# Designing a minibinder against mitochondrial ribosomal protein S6 from Polytomella

Target sequence: MPLYELLCLVKPLAKPEVATLMKGVGQRVLSKGGFITEVQSYGEQQLAYDIRRPFERYPSAHIFKMEFAAPTDSVAPLINDFKINEKFLRWVILKRPTYKRTIEELMEEVKAQENEEAKATQSA

Starting binder sequence: MDEEEFRDWMDFLGEYLAANMERARREGDERLARLLADRYRVYRAVWGDRFEEALERARRRRAQ

Structure prediction before any mutation:
């Protein structure tokens, strides 16, 4: 299951509205059997270049990042969600070519952690 | 990301897991149950007690 890094620029909305957009992205990933490994909101940021739309200019945007693992066929529906929602101004998605080992390493760390917790509980 | 935003995100993940664990149990869906157990392990490893607390809050809300 490949790992992706997604950066989204959305309209400079209030935090609750941005959270709703972030949860929408998360729900798409989760519904496809994926999982989320990192989330970060950078708040409203001034842009080096305004993002232009036919009737509006955006000198700032709310920026968030999400790292997730998901089936390859989950990406196109996600991009379509961005295209149809005017609140999404720009998005960049990168497939991590070497991240397969990192996911496997994470899962091994989880197993090791569970074993140590079980041993500690049993010893107590 | 500030503390309120982070807590809100944790609650989103906790609710997702709690709701789907109930569904898997109700429907006898063993594949879903195994998937969710793997997801629990990942989120526990990534976010630790913060995720565990959110999952417990979600379970209490759903059990009411």
């Amino acid at each position: 299951m490949p790992l992706y890094e997604l950066l989204c620029l959305v309209k400079p909305l209030a935090k609750p509205e941005v959270a709703t957009l972030m949860k929408g992205v998360g729900q798409r990933v989760l519904s496809k059997g994926g999982f989320i490994t990192e989330v970060q909101s950078y708040g409203e940021q001034q842009l080096a270049y305004d993002i232009r739309r036919p009737f509006e200019r955006y000198p700032s945007a709310h920026i968030f990042k999400m790292e997730f693992a998901a089936p390859t066929d989950s990406v196109a529906p996600l991009i379509n969600d961005f295209k149809i929602n005017e609140k999404f101004l720009r998005w960049v998605i990168l497939k991590r070519p070497t991240y397969k080992r990192t996911i496997e390493e994470l899962m091994e760390e989880v197993k090791a952690q569970e074993n140590e917790e079980a041993k500690a509980t049993q010893s107590a | 990301m500030d503390e309120e935003e982070f807590r809100d995100w944790m609650d989103f993940l906790g609710e997702y897991l709690a709701a789907n664990m109930e569904r898997a149990r109700r429907e006898g869906d063993e594949r879903l149950a195994r998937l969710l157990a793997d997801r629990y392990r990942v989120y526990r490893a990534v976010w630790g007690d913060r995720f565990e607390e959110a999952l417990e809050r979600a379970r209490r809300r759903r059990a009411q």

All structures and binding outcomes described here were predicted by computation, and none was measured in an experiment.

## The two binder helices

The first trial made the swap L35F in helix 2 of the binder, where the leucine had no steady contact with the target. The variant ranked far lower than the starting design and was dropped. The new ring reached target G33, but that contact did not explain the loss.

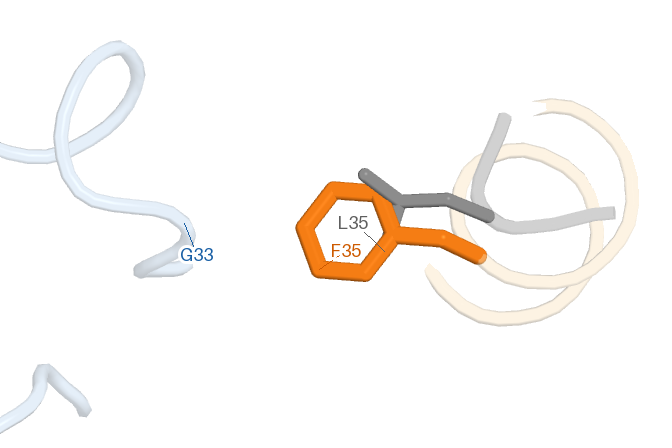
Binder swap L35F is shown near target G33, with the old side chain in gray, the new one in orange and the target in blue. These views use one predicted model apiece and draw its polar contacts as dashes; a bond that most other predictions lack is treated as absent in the text.

Trial 2 tested G14A in helix 1, at a glycine that made no lasting contact with the target. Predicted affinity was much higher, and this design became the current lead. The alanine made no steady contact either, although binder Y16 now packed against target Q27. Alanine favors a helix far more than flexible glycine does, so the swap probably steadied the helix and the binding residues it carried.

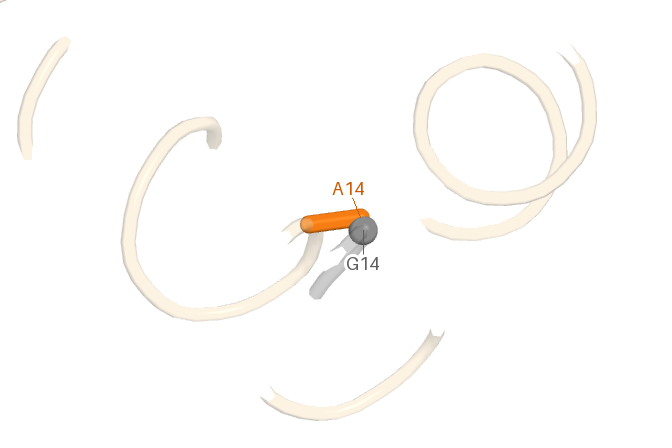
Binder swap G14A is shown with no target residue close enough to draw.

In trial 3, A45P replaced a helix 2 alanine that only grazed target L106. The swap was predicted to be severely damaging, and the variant could not be placed on the target with confidence. Proline lacks the backbone NH needed for helical hydrogen bonding, so it likely disrupted helix 2.

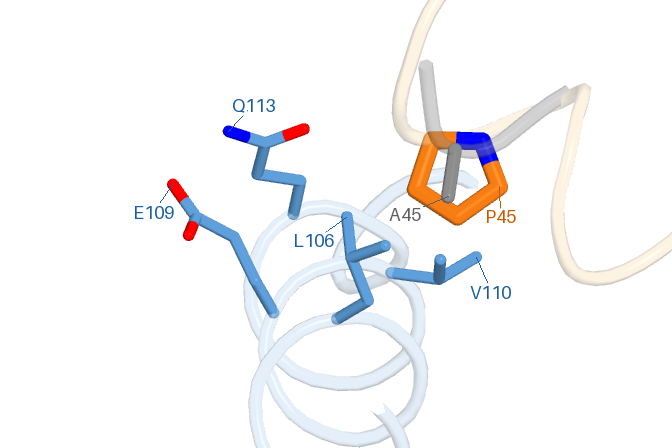
Binder swap A45P is overlaid on the earlier design's pose, near target L106, E109, V110 and Q113.

Trial 4 introduced R41M, also in helix 2, where the arginine lay against target M107. This design was predicted to bind much worse than the current lead, and no reliable binding arrangement emerged. Methionine kept a long side chain but removed the positive charge. That charge may have mattered near target E114, with which R41 had formed a salt bridge in the starting design.

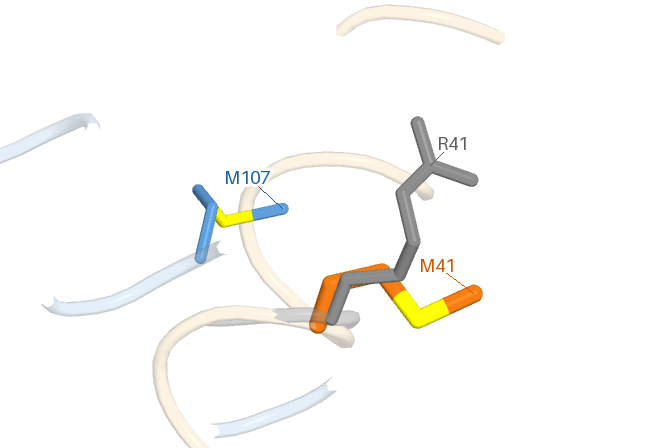
Binder swap R41M is superimposed on the earlier design's pose beside target M107.

Trial 5 made the swap F12Q in helix 1. The phenylalanine had rested on a target helix, touching K23, G26, Q27 and L30. Predicted affinity fell sharply, and the binder's placement became uncertain. A glycine such as target G26 leaves room on a helix surface for a flat ring, and a polar, flexible glutamine was probably a poor filler for that space.

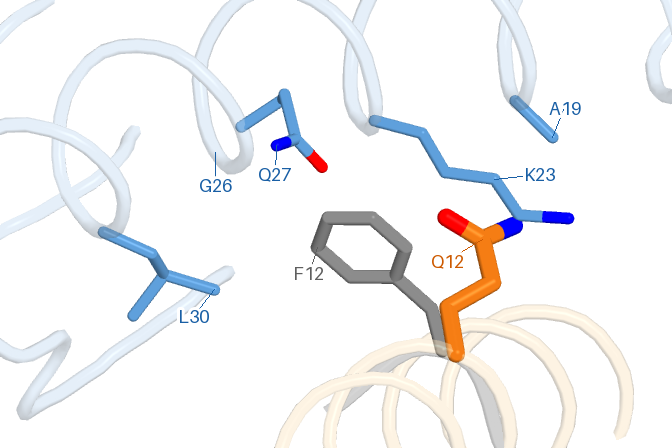
Binder swap F12Q is laid onto the earlier design's pose among target A19, K23, G26, Q27 and L30.

## Helix 2 and the target strand around F35

Trial 6 tested L36S, at a binder leucine with no steady target contact. The design ranked higher and became the current lead, now carrying G14A/L36S. The serine also stayed clear of the target, but the contacts around it rearranged. Binder L35 and D38 came to pack on target F35, while binder Y43 left it. Binder R39 traded a hydrogen bond to the backbone of target G33 for one to the backbone of target L30, and binder Y16 lost its own bond there. The smaller side chain may have let helix 2 settle differently against the target.

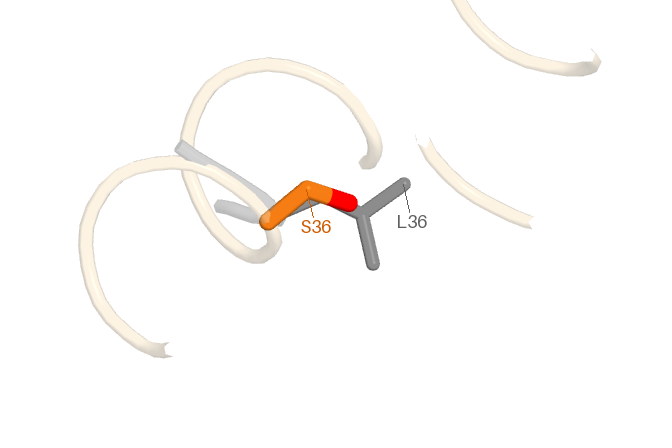
Binder swap L36S appears alone, as no target residue is near enough to be drawn.

In trial 7, L35M changed the binder leucine that now leaned on target F35. The variant was predicted to bind far worse and was set aside. Methionine touched target G33 in place of the aromatic ring. Together with L35F, this suggested that the position needed leucine's particular shape, since being hydrophobic was not enough.

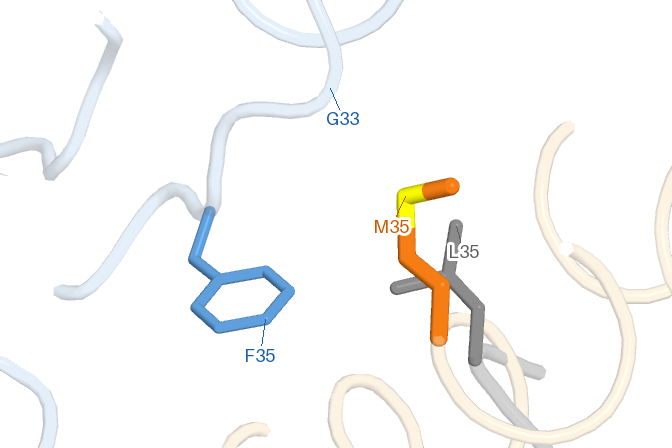
Binder swap L35M is shown with target G33 and F35.

Trial 8 introduced R39I. This helix 2 arginine had hydrogen-bonded to the backbone of target L30 and G34 while packing on target L30 and F35. The swap was predicted to be highly damaging. Isoleucine kept only the packing on target F35, and binder L35 and D38 lost their hold on that ring. Binder Y16 and Y43 gained hydrogen bonds to the target backbone, and Y43 returned to target F35, but these gains evidently did not compensate. Arginine's reach and its ability to donate hydrogen bonds probably suited the exposed backbone where the target helix turned into a loop.

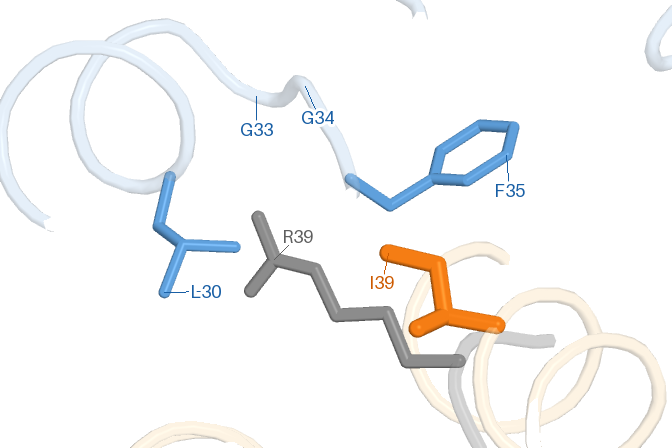
Binder swap R39I is shown facing target L30, G33, G34 and F35.

Trial 9 made the swap Y43D, at a helix 2 tyrosine that packed on target I36. It was predicted to be tolerated, with no clear gain, so the current lead kept its tyrosine. The aspartate only brushed target I36. Binder R44 gained a salt bridge to target E117 and binder V46 met target T37, while binder W47 lost target T37 and binder M1 lost its backbone hydrogen bond to target S41. The gains and losses may have roughly cancelled.

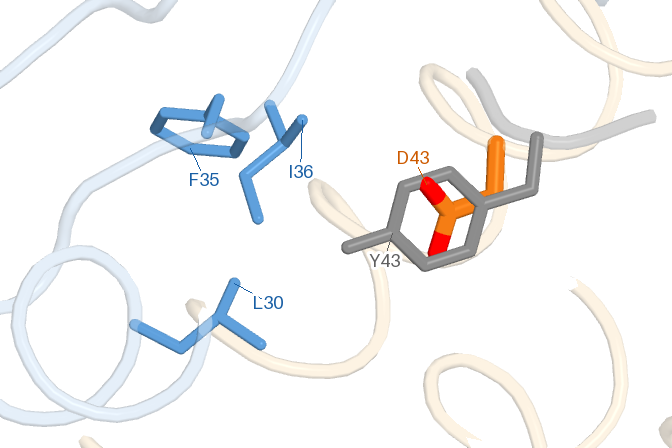
Binder swap Y43D is shown beside target L30, F35 and I36.

## The flanks and the aromatic center

Trial 10 combined Y16E/R41E. Binder Y16 had packed on target Q27 and L30, whereas binder R41 had no steady contact in the current lead. The pair ranked far lower. Binder E16 still touched target L30 but no longer Q27, and binder E41 brought a negative charge close to target E114. Both lost packing and charge repulsion were plausible causes, and the trial could not separate them.

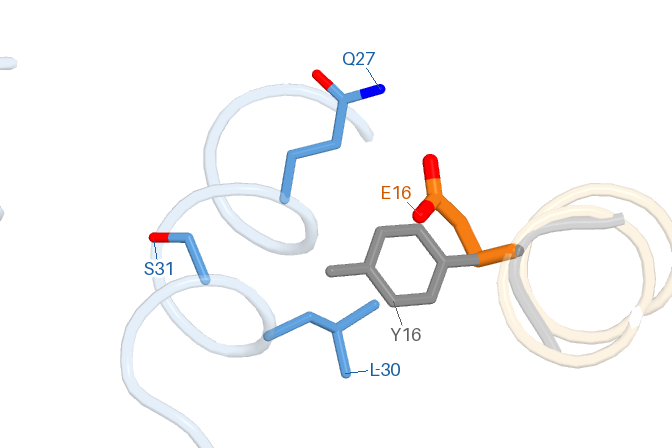
Binder swap Y16E, one of the pair, is shown with target Q27, L30 and S31.

Trial 11 changed two binder tryptophans with W9M/W47N. W9, in helix 1, had sat between a target helix and the neighboring sheet, against M22, K23, I36, V39 and M66. W47, in helix 2, had covered target T37 and E38. Predicted affinity was much lower. Neither new side chain held a steady contact, and the binder shifted on the target. Binder M1 lost its backbone bond to target S41, R39 its packing on target L30, and V42 its packing on target L106. Removing both rings probably left too little to hold the binder in place, although neither swap could be blamed individually.

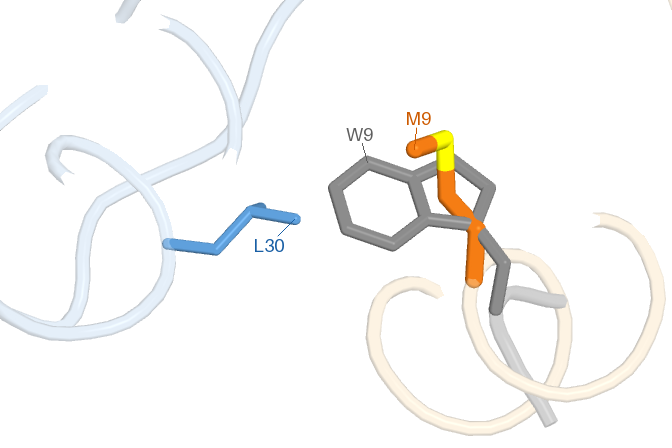
Binder swap W9M is shown near target L30, with the old binder laid onto the new pose.

Trial 12 tested R41K, at the binder arginine that still lacked a steady target contact. The variant ranked about level with the current lead and was not kept. Lysine made only glancing contact with target V110 and E114. Because lysine was tolerated and the designs with methionine or glutamate here ranked far lower, positive charge seemed to matter more than any one contact.

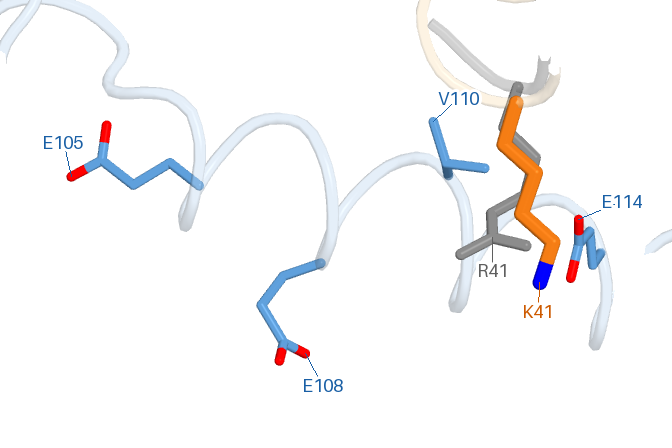
Binder swap R41K is shown with target E105, E108, V110 and E114.

Trial 13 made the swaps W9F/W47Y, again replacing the binder tryptophans that lay in the patch around target M22 and over target T37 and E38. The pair was predicted to be advantageous and joined G14A/L36S in the current lead. Binder F9 kept the same target partners as the tryptophan: M22, K23, I36, V39 and M66. Binder Y47 still packed on target T37 and E38 and added hydrogen bonds to the backbone of target I36 and E38. Nearby, binder F6 reached target V39, and binder Y43 bonded to the backbone of target I36. The smaller rings probably preserved the packing while a hydroxyl engaged the strand's edge, but the benefit could be assigned only to the pair.

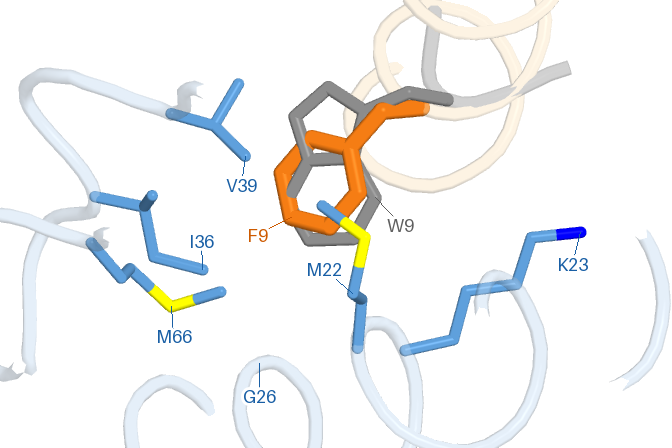
Binder swap W9F is shown among target M22, K23, G26, I36, V39 and M66.

## Helix 1 and the binder's N-terminus

In trial 14, L13F replaced a helix 1 leucine that packed on target I36. The design was predicted to bind worse than the current lead. The phenylalanine also touched target I36, but binder F9 lost that contact, F6 lost target V39, and Y47 lost its packing on target E38. The larger side chain likely crowded its neighbors out of position.

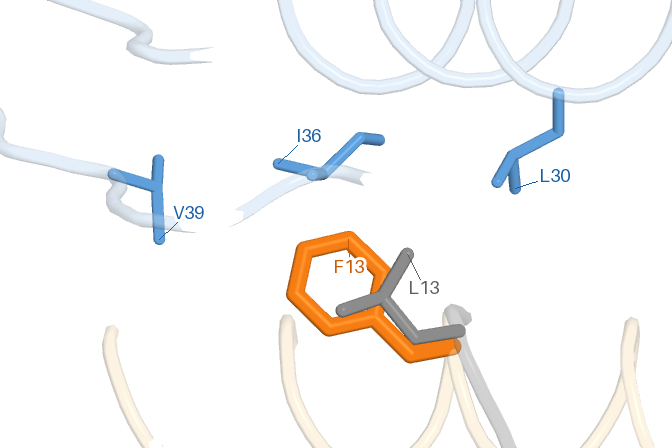
Binder swap L13F is shown near target L30, I36 and V39.

Trial 15 paired M1F/L35K. Binder M1, in the N-terminal loop, had packed on target V39, Q40 and S41 and formed a backbone-to-backbone hydrogen bond with S41. Binder L35 had touched target G33 and F35. The combination ranked lower and was discarded. Both new residues kept those contacts, with F1 also reaching target M22 and K35 bonding to the backbone of target G33. Binder Y16 gained a bond to the backbone of target L30. However, binder F6 lost target V39, R39 lost its packing on target L30, and R41 came close to the like charge of target K111. These indirect costs may have outweighed the gains, and neither swap was tested alone.

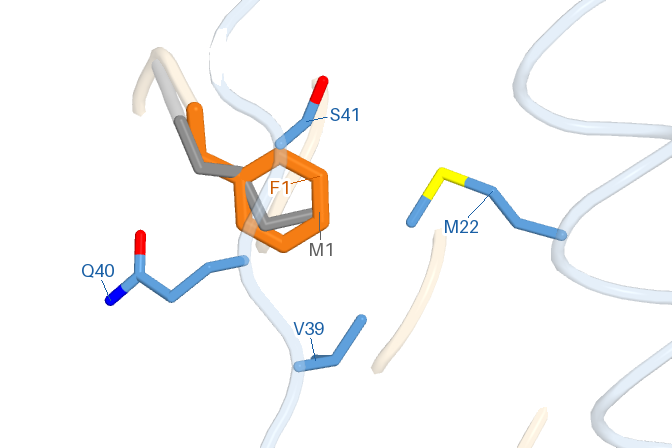
Binder swap M1F is shown with target M22, V39, Q40 and S41.

Trial 16 introduced F6Y in helix 1, where the ring packed on target V39. Predicted affinity was essentially unchanged, and the current lead stayed as it was. Tyrosine made the same contact, and its hydroxyl apparently added nothing useful.

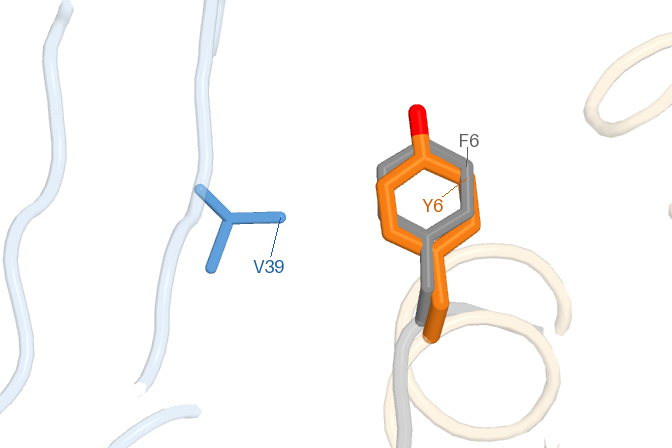
Binder swap F6Y is shown against target V39.

Trial 17 tested F12L, at the binder ring lying across target K23, G26, Q27 and L30. The variant ranked far lower, and no dependable placement on the target was found. Leucine was hydrophobic, yet it fared poorly just as glutamine had, which suggested that the site needed the size and flat face of an aromatic ring.

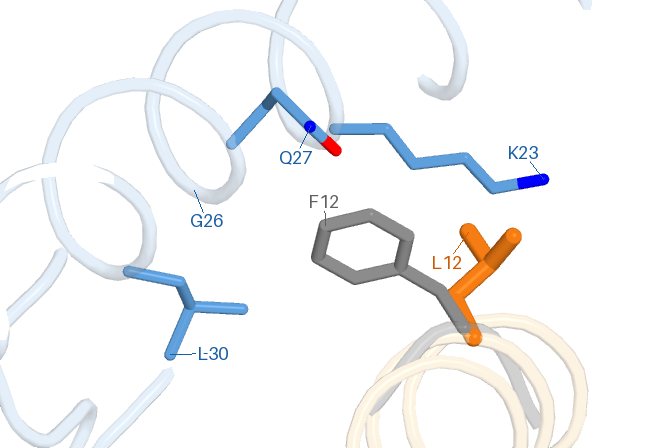
Binder swap F12L is overlaid on the earlier design's pose beside target K23, G26, Q27 and L30.

## The whole interface

The best design overall carried W9F/G14A/L36S/W47Y. It was predicted to bind far better than the starting design, and its interface was modelled with confidence.

Final binder sequence: MDEEEFRDFMDFLAEYLAANMERARREGDERLARLSADRYRVYRAVYGDRFEEALERARRRRAQ

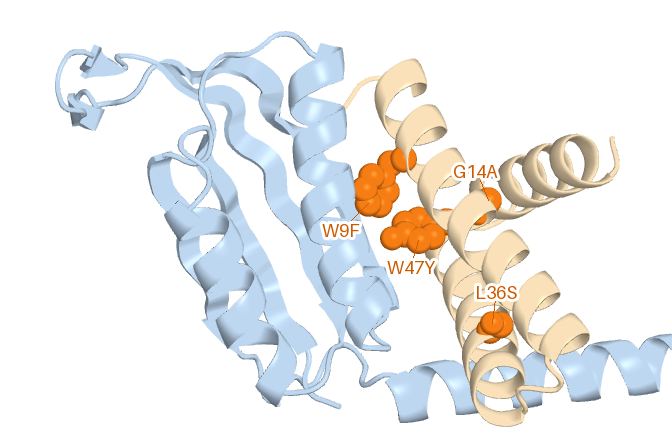
The final complex is shown with the target in pale blue, the binder in pale orange and the side chains that differ from the start as orange spheres.

The predictions favored a binder with well-fitted aromatic rings at its center. Binder F12 covered the target helix around G26, and F9 filled the hydrophobic patch formed by target M22, I36, V39 and M66. Binder Y47 combined packing with hydrogen bonds to the target strand, although it was tested only together with F9. Leucine was preferred at binder position 13, beside target I36, and at position 35, beside target F35.

Among polar side chains, the predictions favored arginine at binder position 39, to reach the backbone of target L30 and G34, and a positive charge at position 41, near target E114. Binder D2 and D8 formed salt bridges with target K15 and K23, though neither was varied. Away from the contact surface, alanine at binder position 14 and serine at 36 each raised predicted affinity, while positions 6 and 43 tolerated the one alternative tried at each.

The predictions argued against proline within helix 2, losing the ring at binder position 12, and removing the rings at 9 and 47 together. They also disfavored extra bulk at 13, replacing the leucine at 35, and giving up the arginine at 39 or the positive charge at 41.